# Tuning an antibody against a bacterial glyoxalase-family protein

The starting design is an antibody Fv with no well-defined position on its target, a bacterial protein of the glyoxalase/bleomycin resistance/extradiol dioxygenase family. Every structure and outcome here is computed by a structural model, so the effects are plausible but untested.

Target sequence: MIAVTHYSAVPEVGVQTMPRNPPEGMPRITSCAYYSDPDAAITWLKQAYGFEERLKLADDAGKTIHAELSYKDGLIMVGPSCSEEKKTSPATLDGQFTQGMYIYVDDVDGHCEKTRSAGGEIVMEPVDMFWGDRVYRTLDPEGHLWVFSTHKHDVPMDQM

Starting design: VH: EVQLLESGGGLVQPGGSLRLSCAASGFNFKFHIMSWVRQAPGKGLEWVSAIGRKGSSTYYADSVKGRFTISRDNSKNTLYLQMNSLRAEDTAVYYCARLPLTPGYENGLWGRGTLVTVSS VL: QSVLTQPPSVSAAPGQKVTISCSGSSSNIGSTYVSWYQQLPGTAPKLLIYDNMLRASGIPDRFSGSKSGTSATLGITGLQTGDEADYYCGTKDSSLGAYVFGGGTKLTVL

Predicted starting complex, target first:
Amino acid sequence: MIAVTHYSAVPEVGVQTMPRNPPEGMPRITSCAYYSDPDAAITWLKQAYGFEERLKLADDAGKTIHAELSYKDGLIMVGPSCSEEKKTSPATLDGQFTQGMYIYVDDVDGHCEKTRSAGGEIVMEPVDMFWGDRVYRTLDPEGHLWVFSTHKHDVPMDQM
Amino acid sequence: EVQLLESGGGLVQPGGSLRLSCAASGFNFKFHIMSWVRQAPGKGLEWVSAIGRKGSSTYYADSVKGRFTISRDNSKNTLYLQMNSLRAEDTAVYYCARLPLTPGYENGLWGRGTLVTVSS
Amino acid sequence: QSVLTQPPSVSAAPGQKVTISCSGSSSNIGSTYVSWYQQLPGTAPKLLIYDNMLRASGIPDRFSGSKSGTSATLGITGLQTGDEADYYCGTKDSSLGAYVFGGGTKLTVL
Repeated sequence: MIAVTHYSAVPEVGVQTMPRNPPEGMPRITSCAYYSDPDAAITWLKQAYGFEERLKLADDAGKTIHAELSYKDGLIMVGPSCSEEKKTSPATLDGQFTQGMYIYVDDVDGHCEKTRSAGGEIVMEPVDMFWGDRVYRTLDPEGHLWVFSTHKHDVPMDQM
Repeated sequence: EVQLLESGGGLVQPGGSLRLSCAASGFNFKFHIMSWVRQAPGKGLEWVSAIGRKGSSTYYADSVKGRFTISRDNSKNTLYLQMNSLRAEDTAVYYCARLPLTPGYENGLWGRGTLVTVSS
Repeated sequence: QSVLTQPPSVSAAPGQKVTISCSGSSSNIGSTYVSWYQQLPGTAPKLLIYDNMLRASGIPDRFSGSKSGTSATLGITGLQTGDEADYYCGTKDSSLGAYVFGGGTKLTVL
């Protein structure tokens, strides 16, 4: 009563298992941030925010067409802007954006100083919010909004 | 260090012109709406003008429309105010400011101001 | 003339509490966010409160802000002689398409 699905001494032709959905290491929901220069952005995000590169795909000219950056158990996608596909960067939208990334970090004050030291613009210094998080807000070099937080207290809903 | 530094103030006759400059440093100037605010001697704060991040959208107080022109050069991190047809009531300290026009930003950065005196 | 109305002056002794009101309309305070600025004598304004109630970096918790309807309030507890200054409220006004300030309130600490 032994079944072998990935290799076998006697592989059965046509026997398949359903692939994992989502694939190992992928979350059910992921955002994508678009950049005019995704290679420069990936380097910045890793250095300033401490993200790790999970995957990077490039075209024949070596330009990044898709990347995945992780932070702990979280993951985001990074891709090139493309006006034909209406994928754009805040740098071309008069500083407007349609999403902000909210990311929990272990030490929000230390994370803020690391971002500042890397040349990141802090648009809101770390402050304690009424829902129990300590939060700062920052812009990356293309004007994407990033929000970093450390959870400090559980606040019951009836006390909000 | 985040700074705004105004220059170009001085004494000018009524009907004259003056150009103010504001040098910005320590932040990504091109990502911010910028404003001019003035304060006549012994009076309160009066918003004068604002300019969008690219410089294409401009806004003016009614008291200065048609006489003042706000502009910016993002390659030089500099904000400008061209003031024409000056009047005695334009006498004030002029502040370069990053006002809280974007919710959720801790804006409210001010320069130290430059004095404009319009007098015969 | 100021679109936002503030009392021209307030006073109290060291250690006491004061509030400074800012009255507006549905086109400004009623629909947007209020900021508060402190101007010490001979200096440029400084941000105290943004987004109605958030303290700016470095501002002690004895400063507080709130908003109700078309009015906003700056609260200062534990008054110190160094708090003697002019205080302004400010907000965007949608009908004017402009930023507006209150007329200012002179706080005297006696």

Residues are numbered sequentially along each chain. Each design is built on and compared with the template, meaning the best design so far.

## The heavy-chain loops

What does heavy-chain F31I do in CDR-H1, where the phenylalanine has no assignable contacts?

Prediction: The mutation is disfavored by the calculation. The antibody still has no reliable placement, so contacts cannot explain the result.

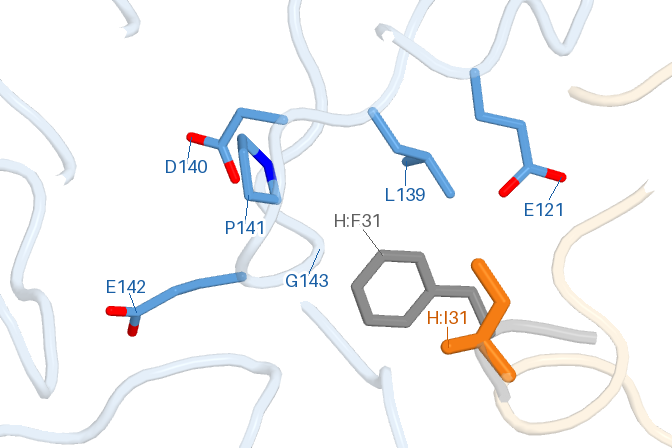
Heavy-chain F31I near target E121 and L139 to G143, with the old side chain gray, the new one orange and target residues blue. Here and below, any dashes link polar atoms that lie close in one sampled model; the text follows the consensus of the predictions, so the two can differ.

How do heavy-chain F27A in CDR-H1 and R98Y in CDR-H3 fare, with neither original residue reliably placed on the target?

Prediction: The pair underperforms in silico. The pose remains uncertain, and neither mutation can be singled out.

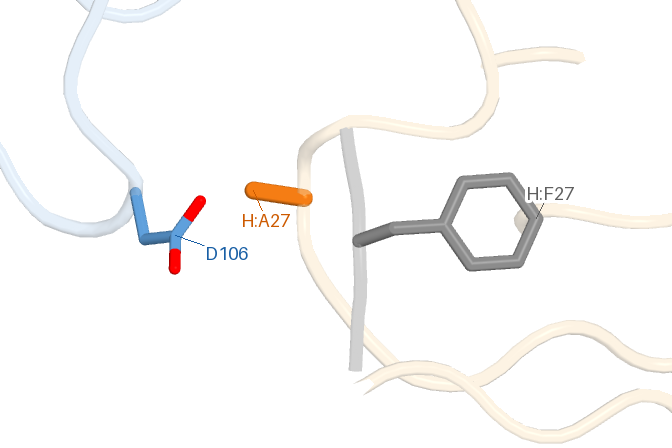
Heavy-chain F27A with target D106, the old binder laid onto the new pose.

What follows from heavy-chain R53P in CDR-H2, where the arginine has no defined partner?

Prediction: Predicted binding is stronger, and this becomes the template. A pose emerges with P53 against target D94. Proline restricts the backbone and may hold CDR-H2 in a shape that suits this target loop.

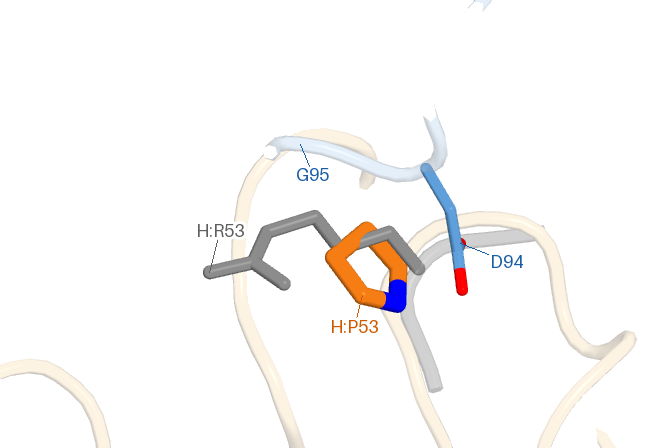
Heavy-chain R53P beside target D94 and G95.

What if heavy-chain P53K replaces the proline resting on target D94?

Prediction: Predicted affinity decreases, and the pose becomes uncertain again. Lysine could in principle pair with aspartate, but the proline's shape appears to matter more than positive charge.

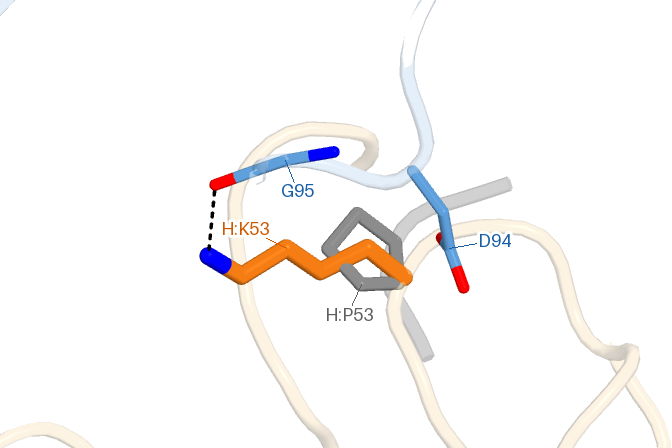
Heavy-chain P53K beside target D94 and G95.

How do heavy-chain N28I and Y105F work together? N28 lies against target E121 and hydrogen-bonds to it through backbone and side chain, while Y105 in CDR-H3 touches target V123 and L139.

Prediction: The design outperforms the template in silico and replaces it. I28 keeps the packing and backbone bond to E121, and F105 meets target F97 and V123. Heavy-chain F31 trades contact with target E142 for E121, and heavy-chain S56 gains a hydrogen bond to target D94. Dropping the tyrosine hydroxyl may suit the nonpolar patch, though the two mutations are not tested apart.

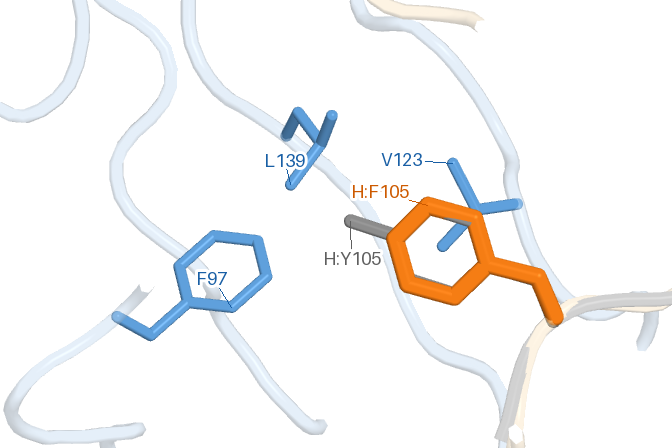
Heavy-chain Y105F among target F97, V123 and L139.

What about heavy-chain K54N with G104E? K54 touches target D94 and bonds to it through its backbone, and the backbone of G104 bonds to target R137.

Prediction: The combination is predicted to be harmful. No dependable pose remains to show which mutation is responsible.

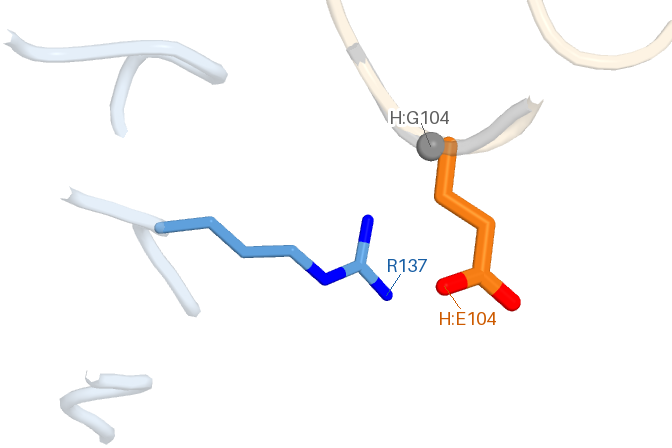
Heavy-chain G104E beside target R137.

How does heavy-chain F31I fare on this template, where F31 rests against target E121, L139 and G143?

Prediction: Predicted binding is much weaker, and the pose dissolves. Isoleucine branches right next to the backbone, which may fit this spot poorly.

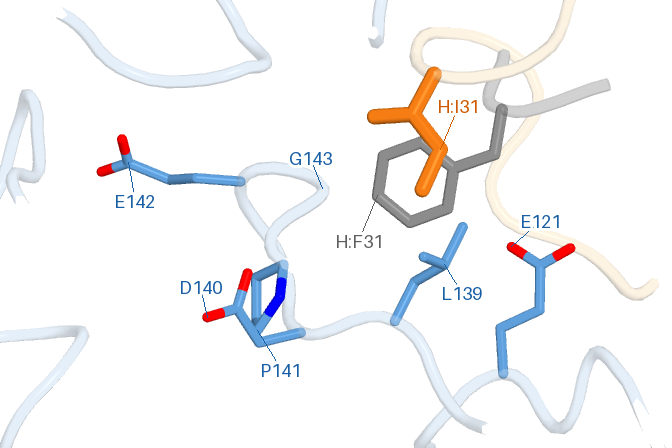
Heavy-chain F31I near target E121 and L139 to G143.

What happens when heavy-chain F31L joins K54N, changing the residue on target E121, L139 and G143 and the one on target D94?

Prediction: The pair is favored by the calculation and is carried forward. L31 packs against E121 and L139. N54 keeps the D94 contacts and hydrogen-bonds to the backbone of target A91. The backbones of heavy-chain G55 and S57 now bond to D94, and heavy-chain R98 forms a salt bridge with E121, while heavy-chain E106 loses its bond to the target E125 backbone. Smaller side chains may let both loops settle more snugly, but the credit cannot be divided.

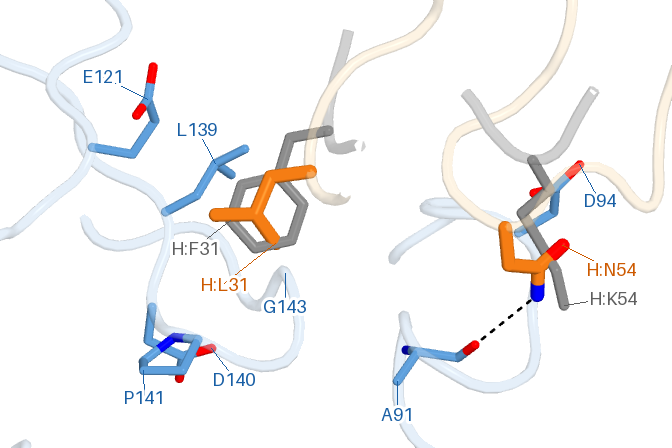
Heavy-chain F31L and K54N with target A91, D94, E121, L139 and nearby residues.

What does heavy-chain K30R do in CDR-H1, where lysine only grazes target P141?

Prediction: Predicted affinity increases, making this the new template. R30 hydrogen-bonds to the backbone of P141, probably because arginine's longer reach and extra donors bring the carbonyl within range.

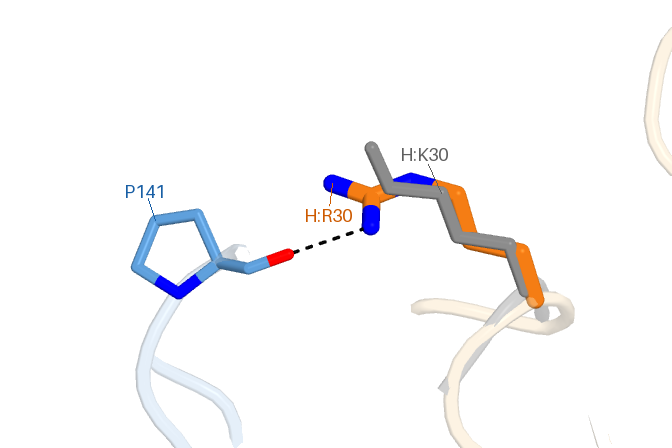
Heavy-chain K30R beside target P141.

## CDR-H3 and the surrounding heavy-chain and light-chain positions

How does heavy-chain G104E fare with light-chain T32E? The glycine's backbone bonds to target R137, while T32 in CDR-L1 makes no lasting contact.

Prediction: The calculation disfavors this design. E104 packs against R137 and forms a salt bridge with it, but the backbone bond is gone, and E32 finds no steady partner. The charge pair may not repay that loss, though T32E could also contribute.

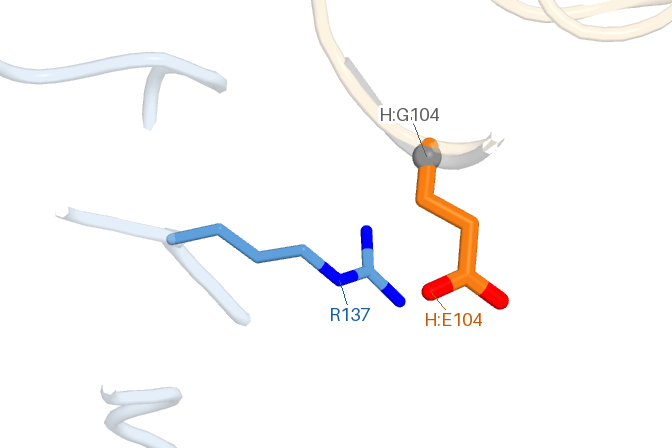
Heavy-chain G104E beside target R137.

What if heavy-chain G104E, at the backbone bond to target R137, comes with heavy-chain P103G, where proline brushes the same arginine?

Prediction: The pair is predicted to be harmless but no real gain, so the template stays. E104 keeps the backbone bond and packs against R137, while G103 has no steady contact. A flexible neighbor may help the loop accommodate glutamate.

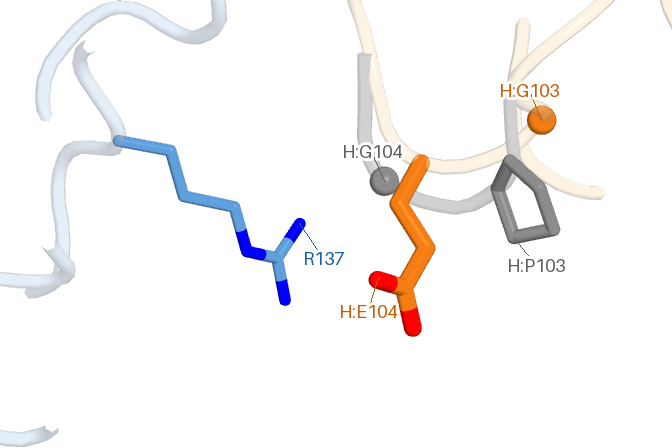
Heavy-chain P103G and G104E beside target R137.

What comes of heavy-chain S56Y and G104I, where serine hydrogen-bonds to target D94 and the glycine backbone to target R137?

Prediction: Predicted binding is weaker. Y56 leans on D94 without the hydrogen bond, and I104 keeps the backbone bond. Heavy-chain N54 gains a bond to the D94 backbone, and light-chain D51 a salt bridge with R137. Losing the serine's bond may outweigh these additions, but neither mutation is isolated.

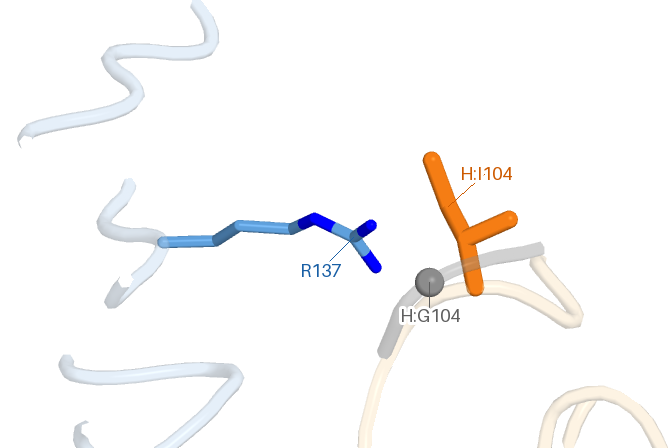
Heavy-chain G104I beside target R137.

What is the effect of light-chain Y50R, at a framework tyrosine lying against target M124?

Prediction: The mutation is predicted to be harmful. R50 hardly reaches M124, although heavy-chain E106 gains contact with target M124 and E125, including a bond to the E125 backbone. An aromatic ring probably covers methionine better than a flexible, charged side chain.

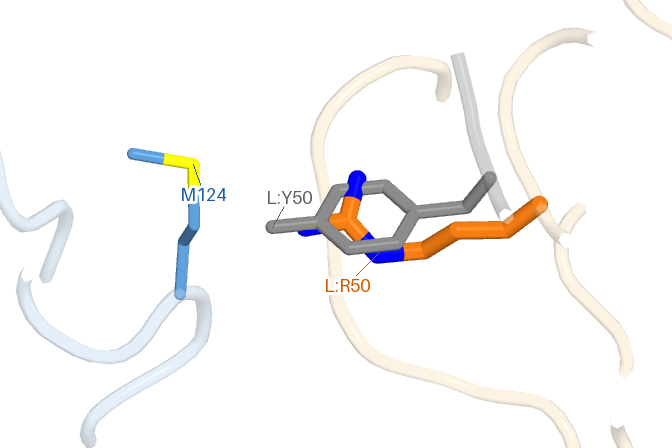
Light-chain Y50R beside target M124.

How do heavy-chain S57F and G104M fare? S57 bonds to target D94 through both backbone and hydroxyl, and G104 to target R137 through its backbone.

Prediction: Predicted affinity decreases sharply. F57 and M104 still touch their partners, but those hydrogen bonds disappear. Nonpolar bulk seems a poor replacement for them beside charged residues.

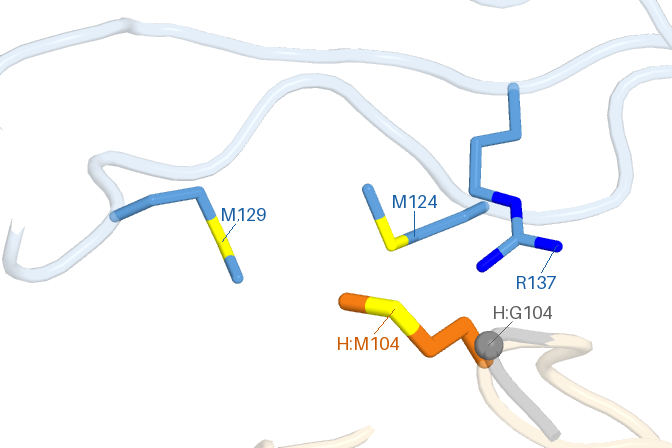
Heavy-chain G104M with target M124, M129 and R137.

What about heavy-chain G104N, at the bond to target R137, together with light-chain S57G, where a CDR-L2 serine skims target E125?

Prediction: This design underperforms in silico. N104 keeps the backbone bond and adds packing against R137, while light-chain G57 makes no steady contact. The contacts offer no clear explanation.

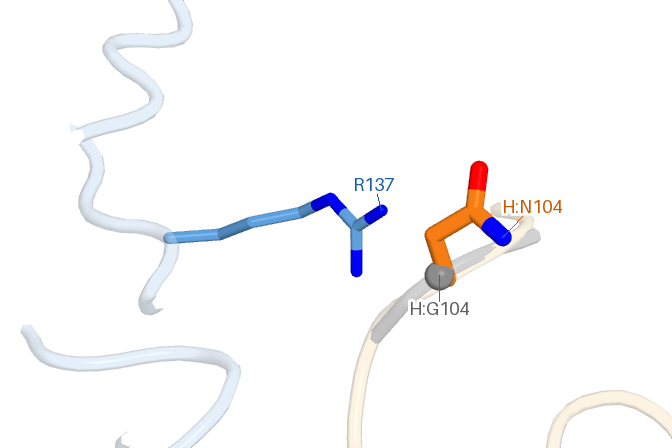
Heavy-chain G104N beside target R137.

## CDR-H1, CDR-H2 and the target's loops

What does heavy-chain R30S do, where arginine bonds to the backbone of target P141?

Prediction: It is strongly disfavored by the calculation, and the antibody loses its defined placement. Serine is presumably too short to reach P141, which fits arginine's earlier advantage over lysine.

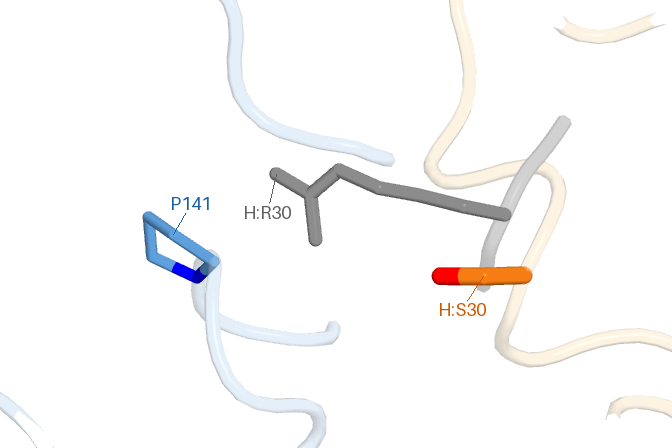
Heavy-chain R30S beside target P141.

What happens with heavy-chain P53R and T102L? P53 sits on target D94 and G95, and T102 in CDR-H3 lightly touches target F97.

Prediction: Predicted binding is far weaker. R53 bonds to D94 through its backbone and packs against G95 and F97, which L102 only brushes. Heavy-chain G55 and G104 lose their backbone bonds to target D94 and R137. Removing proline is the likelier cause, given the earlier single mutations there, though T102L may contribute.

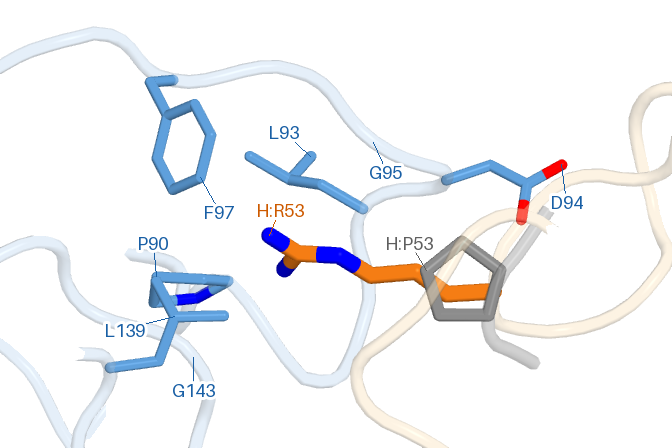
Heavy-chain P53R with target D94, G95, F97 and surrounding residues.

## The complete interface

The best design carries heavy-chain N28I, K30R, F31L, R53P, K54N and Y105F. It far outperforms the start in silico, and its modelled interface is moderately confident.

Final design: VH: EVQLLESGGGLVQPGGSLRLSCAASGFIFRLHIMSWVRQAPGKGLEWVSAIGPNGSSTYYADSVKGRFTISRDNSKNTLYLQMNSLRAEDTAVYYCARLPLTPGFENGLWGRGTLVTVSS VL: QSVLTQPPSVSAAPGQKVTISCSGSSSNIGSTYVSWYQQLPGTAPKLLIYDNMLRASGIPDRFSGSKSGTSATLGITGLQTGDEADYYCGTKDSSLGAYVFGGGTKLTVL

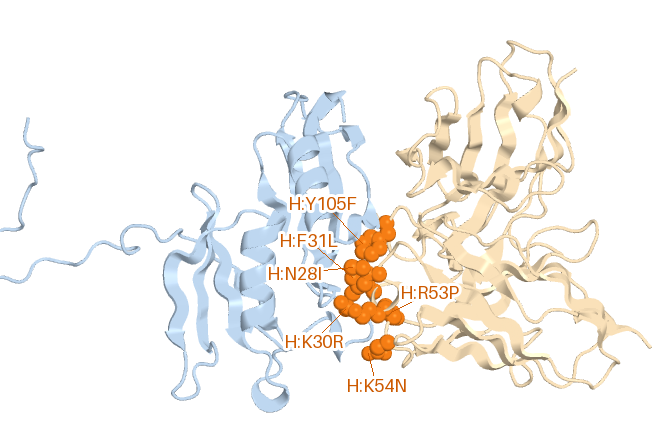
The final complex, with the target pale blue, the binder pale orange and the side chains that differ from the start as orange spheres.

What does this target want from a binder?

At the target's D94 loop, the predictions favor proline at heavy-chain 53, followed by the small, hydrogen-bonding run of N54, G55, S56 and S57. Target E121 is held by heavy-chain I28, L31, H32 and R98, which combine packing, hydrogen bonds and a salt bridge. The target P141 backbone is best served by a long donor, arginine, at heavy-chain 30.

The nonpolar patch of target F97, V123, L139 and L145 takes the ring of heavy-chain F105. On either side, the backbones of heavy-chain G104 and E106 bond to target R137 and V123. Light-chain Y50 and L54 cover target M124 and M129.

The predictions argue against lysine or arginine at heavy-chain 53, serine at 30, isoleucine at 31, and arginine at light-chain 50. On evidence from paired mutations, they also discourage aromatics at heavy-chain 56 and 57. No design that replaces heavy-chain G104 improves on its template, even one that adds a salt bridge.